# Mutating a nanobody against a DUF2384 protein

The surface this nanobody covers on a DUF2384 domain-containing protein from Rhodoferax sp. combines a hydrophobic patch, a stretch of exposed backbone and several arginines. All structures and binding changes here come from a prediction model, not from lab measurements.

Target sequence: MHSSCQQAPDRARDHQFIAMLDAYRSSGGLARAQEILAMFKRCGGPGVSALARWVVSRELICFEWQAQTWLPVFQFNRRDLTPDLRLRPVFAELTQIYDSWEVATWFSLPNPWLAQRAPVDTLRRDHDAVLEAARAERFALSG

Starting nanobody: QVQLVESGGGLVQPGRSLRLSCAASGYTNSSYFMAWYRQAPGKQRELVASIFGDGDTYYADSVKGRFTISRDNGKNTVYLQMNSLKPEDTAVYYCNVLFRDYWGQGTQVTVSS

Predicted structure:
């Protein structure tokens, strides 16, 4: 019944989610937590509590959409599927001013400190630039 | 809905080569982040190689220099070239969309003298 959607409070959020899906496509997209946990169980990865622990410790961010928990895939070390710990300083800056949805949005949008490239598309080429962009964001909004 | 079909397995002697193929269909929501996993009897599935939408590739230490993952341009097919095969490579090989619960049925590779 997608065509019967009334003007619910989360309609802008749905458009933002769709925009994030597009922006994250080249870095692995968004995965539901239950999909990640099913893979860990099948492949002998970290126990089911590891994902929750990483989110609580801000080694990963996740957000809620349509009653599902979603994680941007770029956050995982591609080799061993653990958190990419180089992101901890970036998350430390951004979580001072943003919730997890806003952090995910920030990574997905063109950024003036990065020559209008999205932070997620800059990370592998220049992680330090992304950290400096996050610091600039925190300073601008903490005043 | 994603469908994955592996092929190319078989019985080969040590030192020989095999090329596995994975045909993917129905994938619509993200770039293909594809991987090969393998599972030997009594063991858990382990990541063997992965290829990402930006062209990066990663390999388990046990296969580096011997295995090559690749993708065919214009086709939804991912390959695993396995050279210098060892008895330790004996397993069912599965392709998978990384971080998703989409699996094929697998293809058996047996390396035996």
């Amino acid at each position: 019944m997608h065509s019967s959607c009334q003007q619910a409070p989360d309609r802008a959020r749905d458009h933002q989610f769709i925009a994030m899906l597009d922006a994250y496509r080249s870095s692995g997209g968004l995965a539901r937590a239950q999909e990640i946990l099913a893979m860990f169980k099948r492949c002998g990865g970290p126990g089911v509590s590891a994902l929750a622990r990483w989110v609580v410790s801000r080694e990963l961010i996740c957000f809620e959409w349509q009653a599902q928990t979603w994680l941007p895939v770029f956050q995982f070390n591609r080799r061993d599927l653990t958190p990419d710990l180089r992101l901890r300083p970036v998350f430390a800056e951004l979580t001072q001013i943003y919730d997890s949805w806003e952090v995910a949005t920030w990574f997905s949008l063109p950024n003036p400190w990065l020559a209008q490239r999205a932070p997620v598309d800059t990370l592998r080429r220049d992680h330090d630039a992304v950290l400096e962009a996050a610091r600039a964001e925190r300073f601008a909004l903490s005043g | 809905q994603v469908q994955l079909v592996e092929s190319g397995g078989g019985l080969v002697q040590p030192g020989r080569s095999l090329r596995l193929s994975c045909a993917a269909s129905g994938y619509t929501n993200s770039s293909y982040f594809m991987a090969w996993y393998r599972q030997a009897p009594g063991k858990q599935r382990e990541l063997v190689a992965s290829i990402f939408g930006d062209g990066d590739t990663y390999y388990a230490d046990s296969v580096k220099g011997r295995f090559t993952i690749s993708r065919d341009n214009g086709k939804n097919t991912v390959y695993l070239q396995m050279n210098s095969l060892k008895p330790e490579d004996t397993a069912v090989y599965y392709c998978n969309v990384l971080f998703r619960d989409y699996w094929g049925q697998g293809t058996q590779v047996t390396v035996s003298s």

In the starting design, our first baseline, binder F99 sits against target M39, V73, F76 and L81. Binder R100 hydrogen-bonds to the backbone of target G28 and L30, while binder D54 and D56 form salt bridges with target R78. All mutations are in the binder, in or beside its binding loops, CDR1 to CDR3.

## F33H and D54I

With F33H and D54I, the model finds binding far less likely. In the baseline, F33 in CDR1 lies against target S26, S27, G28 and V73, and D54 in CDR2 pairs with target R78. A more polar ring and a lost charge could both hurt, but the mutant has no reliable placement to inspect.

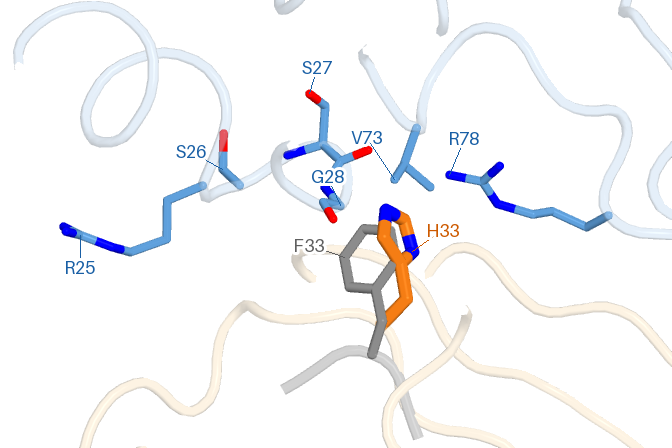
F33H near target S26, S27, G28 and V73, with the old side chain gray, the new one orange and target residues blue. Only one of the repeated predictions is pictured each time, with dashes for its possible hydrogen bonds; the text goes by what most predictions agree on, which may be fewer bonds.

## S31F and F33I

S31F and F33I leave predicted binding about as likely as before, so the baseline stays. Position 31 loses its faint touch on target R25, and the smaller I33 keeps only target G28. New contacts from binder N29 to target L21, R25 and L30 may compensate.

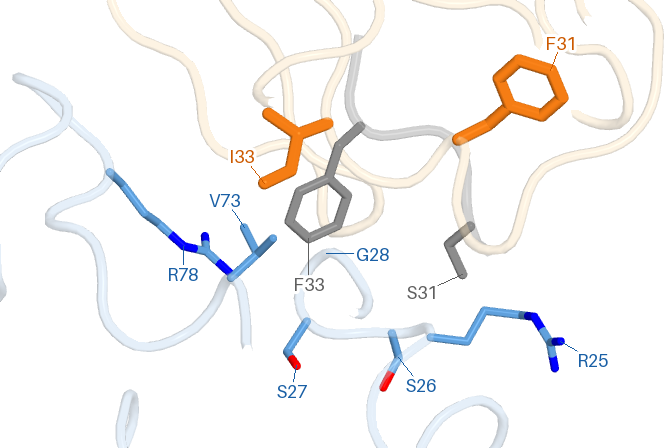
F33I and S31F beside target R25 through G28.

## F52D, Y59Q, R100I and D101Y

This combination is far less likely to bind, by the model, which cannot place it confidently. Binder Y59 has no stable contact to lose, but F52 rests on target R78, R100 bonds to the target backbone, and D101 pairs with target R42. Losing those CDR3 polar interactions is a plausible cause.

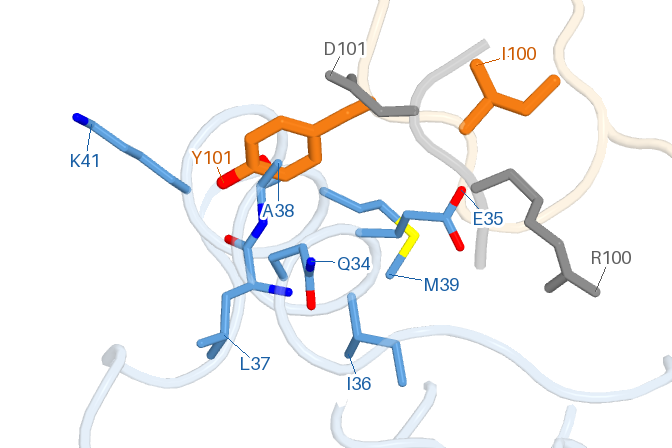
D101Y and R100I, overlaid on the earlier pose, near target E35, A38 and M39.

## F33H and D54Q

Pairing F33H with D54Q makes binding far less likely in the model, and the pose is uncertain. Glutamine is polar but cannot replace the salt bridge to target R78. Both H33 designs also remove this charge, so histidine's own effect remains unknown.

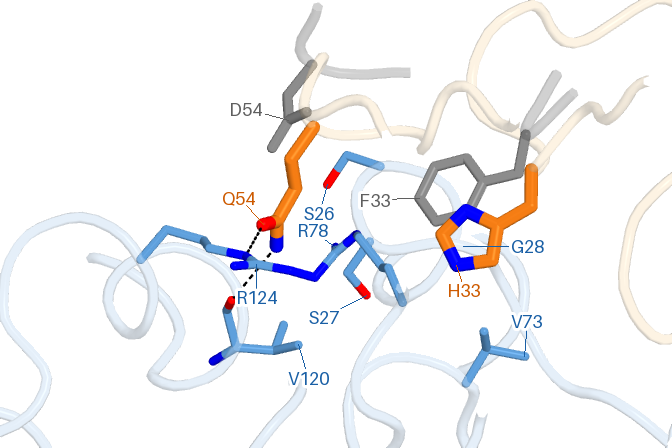
F33H and D54Q with target S26, G28, R78 and R124.

## S31Y, F33I, F52D and T57A

Together, these mutations make the nanobody more likely to bind, by the model, and become the baseline. I33 lies against target S27, G28 and R78, while Y31, D52 and A57 only graze the surface.

Binder G53 gains a backbone hydrogen bond with target S26, and binder D56 gains one to target R78, although D54 loses its salt bridge. Removing two bulky rings may let CDR2 settle differently, but no single mutation can take the credit.

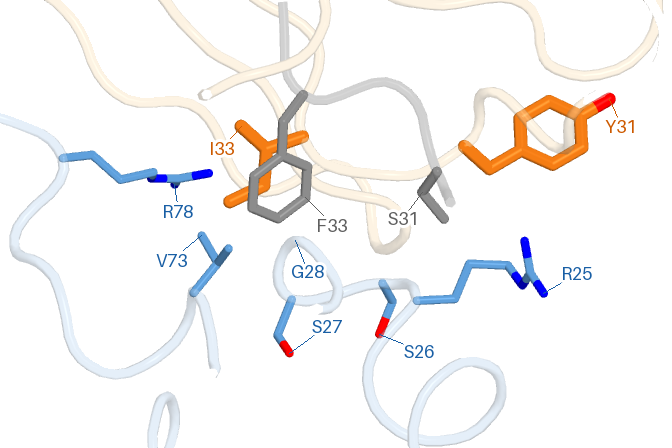
F33I and S31Y near target R25, S27, G28 and R78.

## Y32I, A57S and F99W

The model rates Y32I, A57S and F99W together as far less likely to bind, and finds no dependable pose. In the baseline, Y32 leans on target R25, A57 skims target R78, and F99 nestles among target A31, I36, M39, V73, F76 and L81. Tryptophan may be too large for that hydrophobic site, though losing Y32 could also matter.

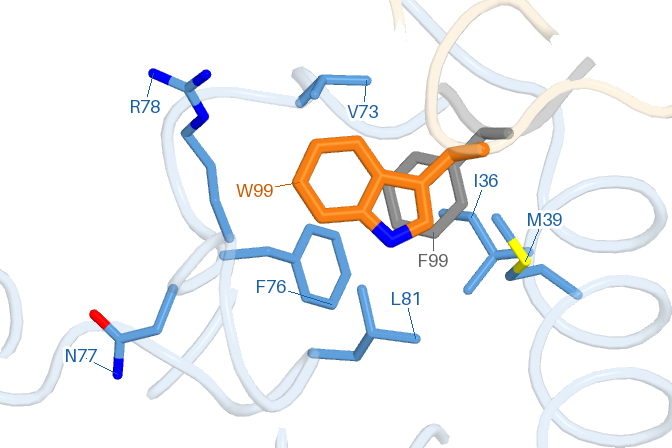
F99W among target I36, M39, V73, F76 and L81.

## D52A, Y58E and L98M

With D52A, Y58E and L98M, predicted binding becomes more likely, and this design takes over as the baseline. Where Y58 rests on target R78 and R79, E58 adds a salt bridge to R78. The flexible M98 reaches that arginine too, while A52 stays marginal. Moving an acid from position 52 to 58 plausibly puts the charge where the target can use it.

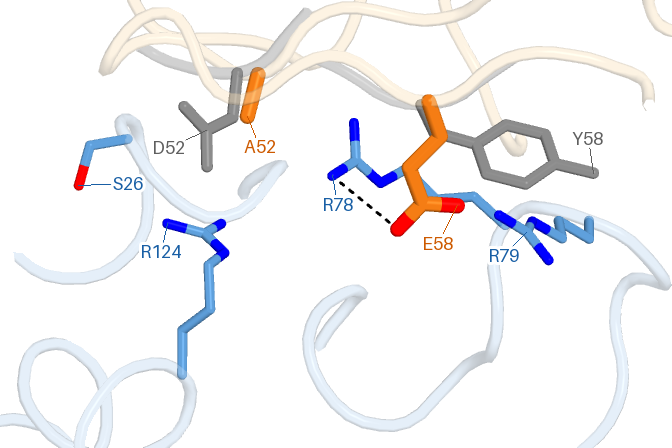
Y58E and D52A with target S26, R78, R79 and R124.

## S50L, N96S and F99V

Binding is far less likely with S50L, N96S and F99V, according to the model, and no clear pose emerges. Leucine cannot keep S50's side-chain hydrogen bonding to target R78, and valine probably underfills F99's site among target F40, V73, F76 and L81. Binder N96 only brushes target M39 to begin with.

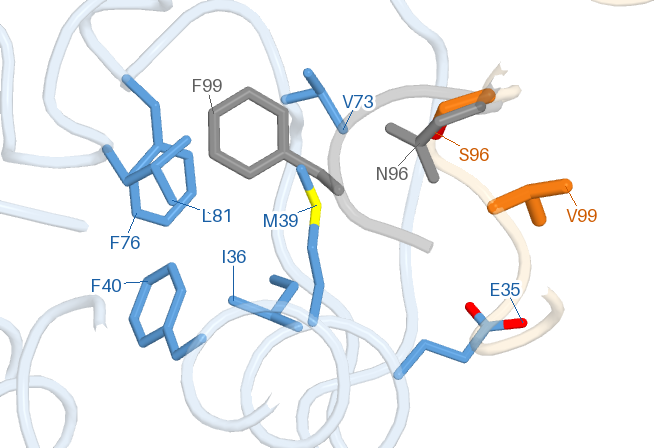
F99V and N96S, overlaid on the earlier pose, near target M39, F40, V73 and F76.

## G53N, Y59Q, R100L and D101S

This set is predicted to be far less likely to bind, with no trustworthy placement. Leucine lacks R100's donors for the target backbone, and serine lacks D101's charge for target R42. G53N might also disturb the backbone bond to target S26, whereas Y59 has only a glancing contact with target R79 at stake.

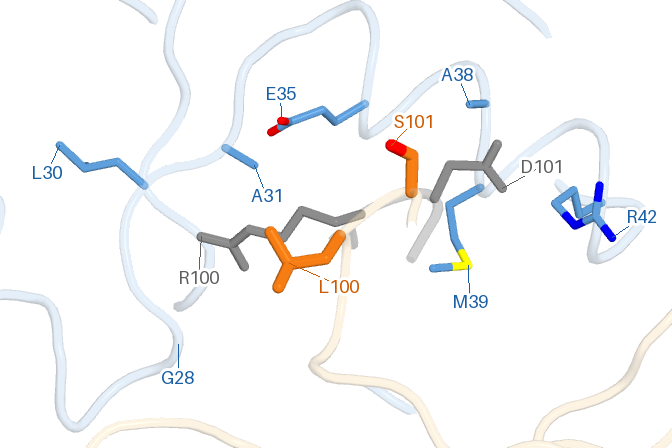
R100L and D101S near target G28, L30, A38 and R42.

## Y31F and F99T

Y31F with F99T comes out of the model far less likely to bind. F31 still rests on target R25, but T99 keeps only target V73, giving up F40, F76 and L81. Hydrogen bonds to target S26 and E35 also disappear. The likeliest cause is a small, polar side chain in a site suited to an aromatic ring.

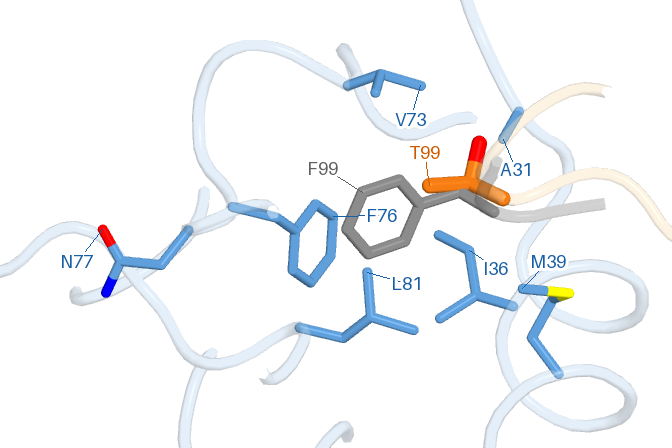
F99T with target V73, F76 and L81.

## A52L and M98L

A52L and M98L make binding less likely, by the model. L52 gains contact with target R78 and R124, and position 98 shifts from target R78 to L81. Binder F99 gains packing too, but the hydrogen bonds from G53 to target S26 and from R100 to target G28 are lost. Extra packing apparently does not make up for them.

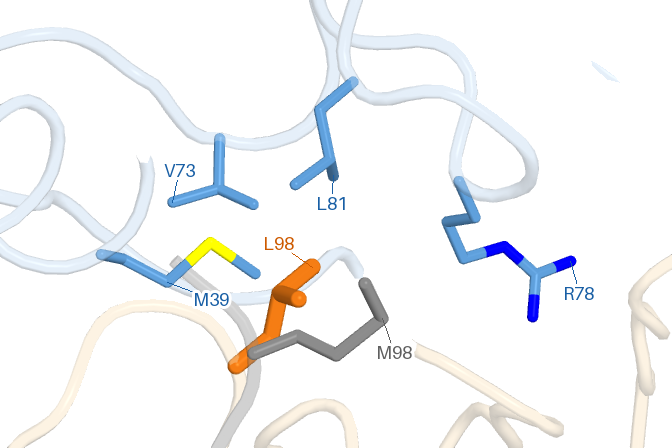
M98L near target M39, V73, R78 and L81.

## I51W and R100A

The design carrying I51W and R100A is far less likely to bind in the prediction. Position 51 only grazes target R78 before and after. Alanine, however, loses R100's hydrogen bonds to target G28 and L30 and its packing on A31, which points to position 100 as the main cost.

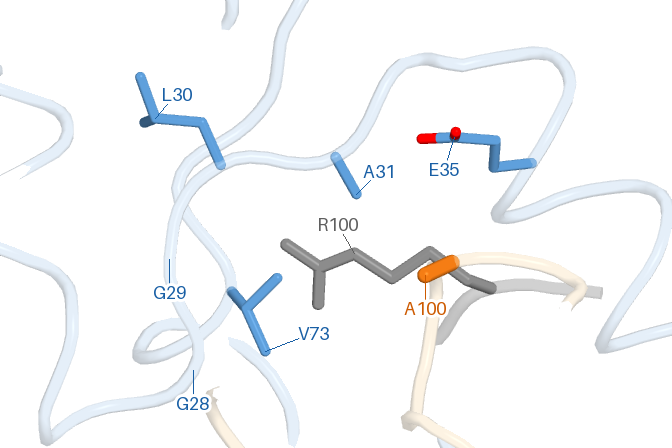
R100A beside target G28, L30, A31 and E35.

## N29I and G53V

N29I and G53V make binding more likely, by the model, and both join the baseline. Position 29 has no consistent target contact in either form. V53 trades glycine's backbone hydrogen bond with target S26 for packing against that residue, while binder I33 loses target S27 and binder Y102 loses its bond to target E35. Valine may fit the surface more snugly, but the contacts do not clearly explain the gain.

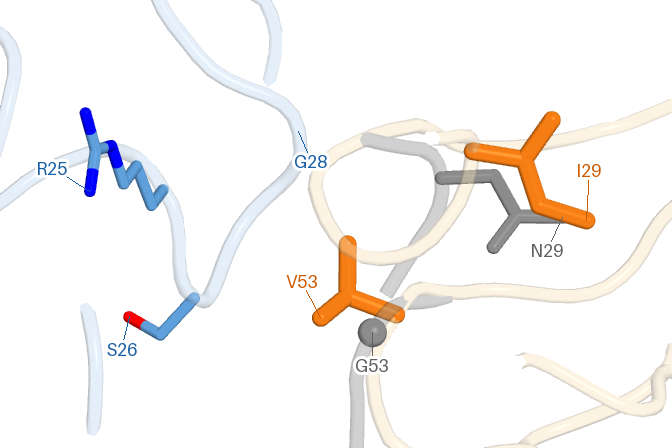
G53V and N29I with target R25, S26 and G28.

## I51T, E58V, F99L and R100N

The model finds this combination far less likely to bind and cannot settle on a pose. Binder I51 is peripheral, but the other mutations remove E58's salt bridge to target R78, take the ring out of the hydrophobic site, and shorten the side chain reaching target G28 and L30. Any of these could contribute.

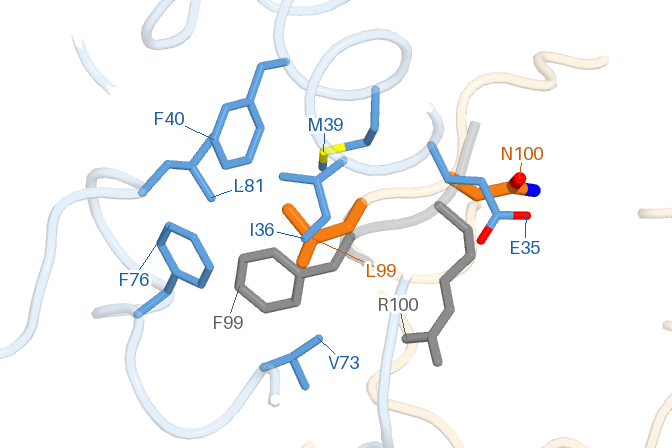
F99L and R100N, overlaid on the earlier pose, near target E35, F40, V73 and F76.

## Y31F and R100L

With Y31F and R100L, predicted binding is far less likely. F31 keeps its contact with target R25, while L100 loses the backbone hydrogen bonds and merely brushes target E35 and M39. Binder F99 also loses target F40. Hydrophobic bulk seems a poor substitute for arginine's hydrogen-bonding tip.

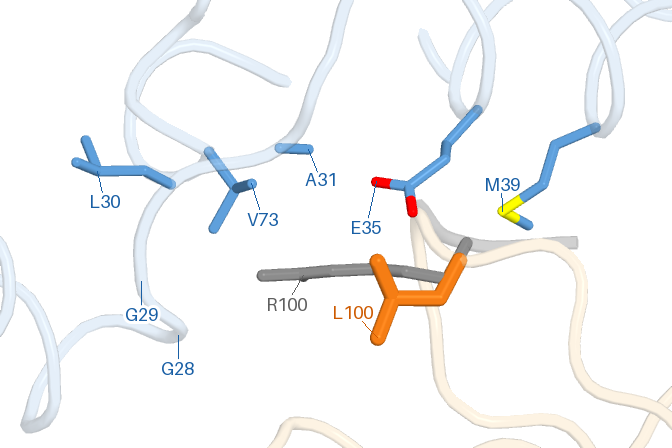
R100L near target G28, L30, E35 and M39.

## The resulting design

The best design carries N29I, S31Y, F33I, F52A, G53V, T57A, Y58E and L98M. By the model, it is far more likely to bind than the start, and its interface is confidently predicted.

Final sequence: QVQLVESGGGLVQPGRSLRLSCAASGYTISYYIMAWYRQAPGKQRELVASIAVDGDAEYADSVKGRFTISRDNGKNTVYLQMNSLKPEDTAVYYCNVMFRDYWGQGTQVTVSS

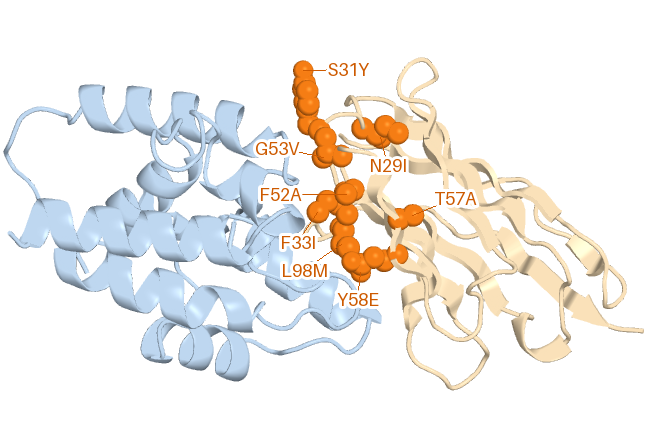
The final complex, with the target pale blue, the binder pale orange and side chains that differ from the start as orange spheres.

## What this target wants

The predictions favor phenylalanine at binder position 99, against target F40, V73, F76 and L81, and arginine at 100, bonding to the backbone of target G28 and L30. Every design replacing either fares far worse, although each carries other mutations too.

They also favor acids facing the target's arginines: binder D56 and E58 at R78, binder D54 and D56 at R124, and binder D101 at R42. Near target S26 to G28, the preferred designs use modest nonpolar side chains, namely binder I33, A52 and V53.

On this computed evidence, avoid enlarging or shrinking F99, stripping R100 of its long polar reach, or adding hydrophobic bulk at the expense of those salt bridges.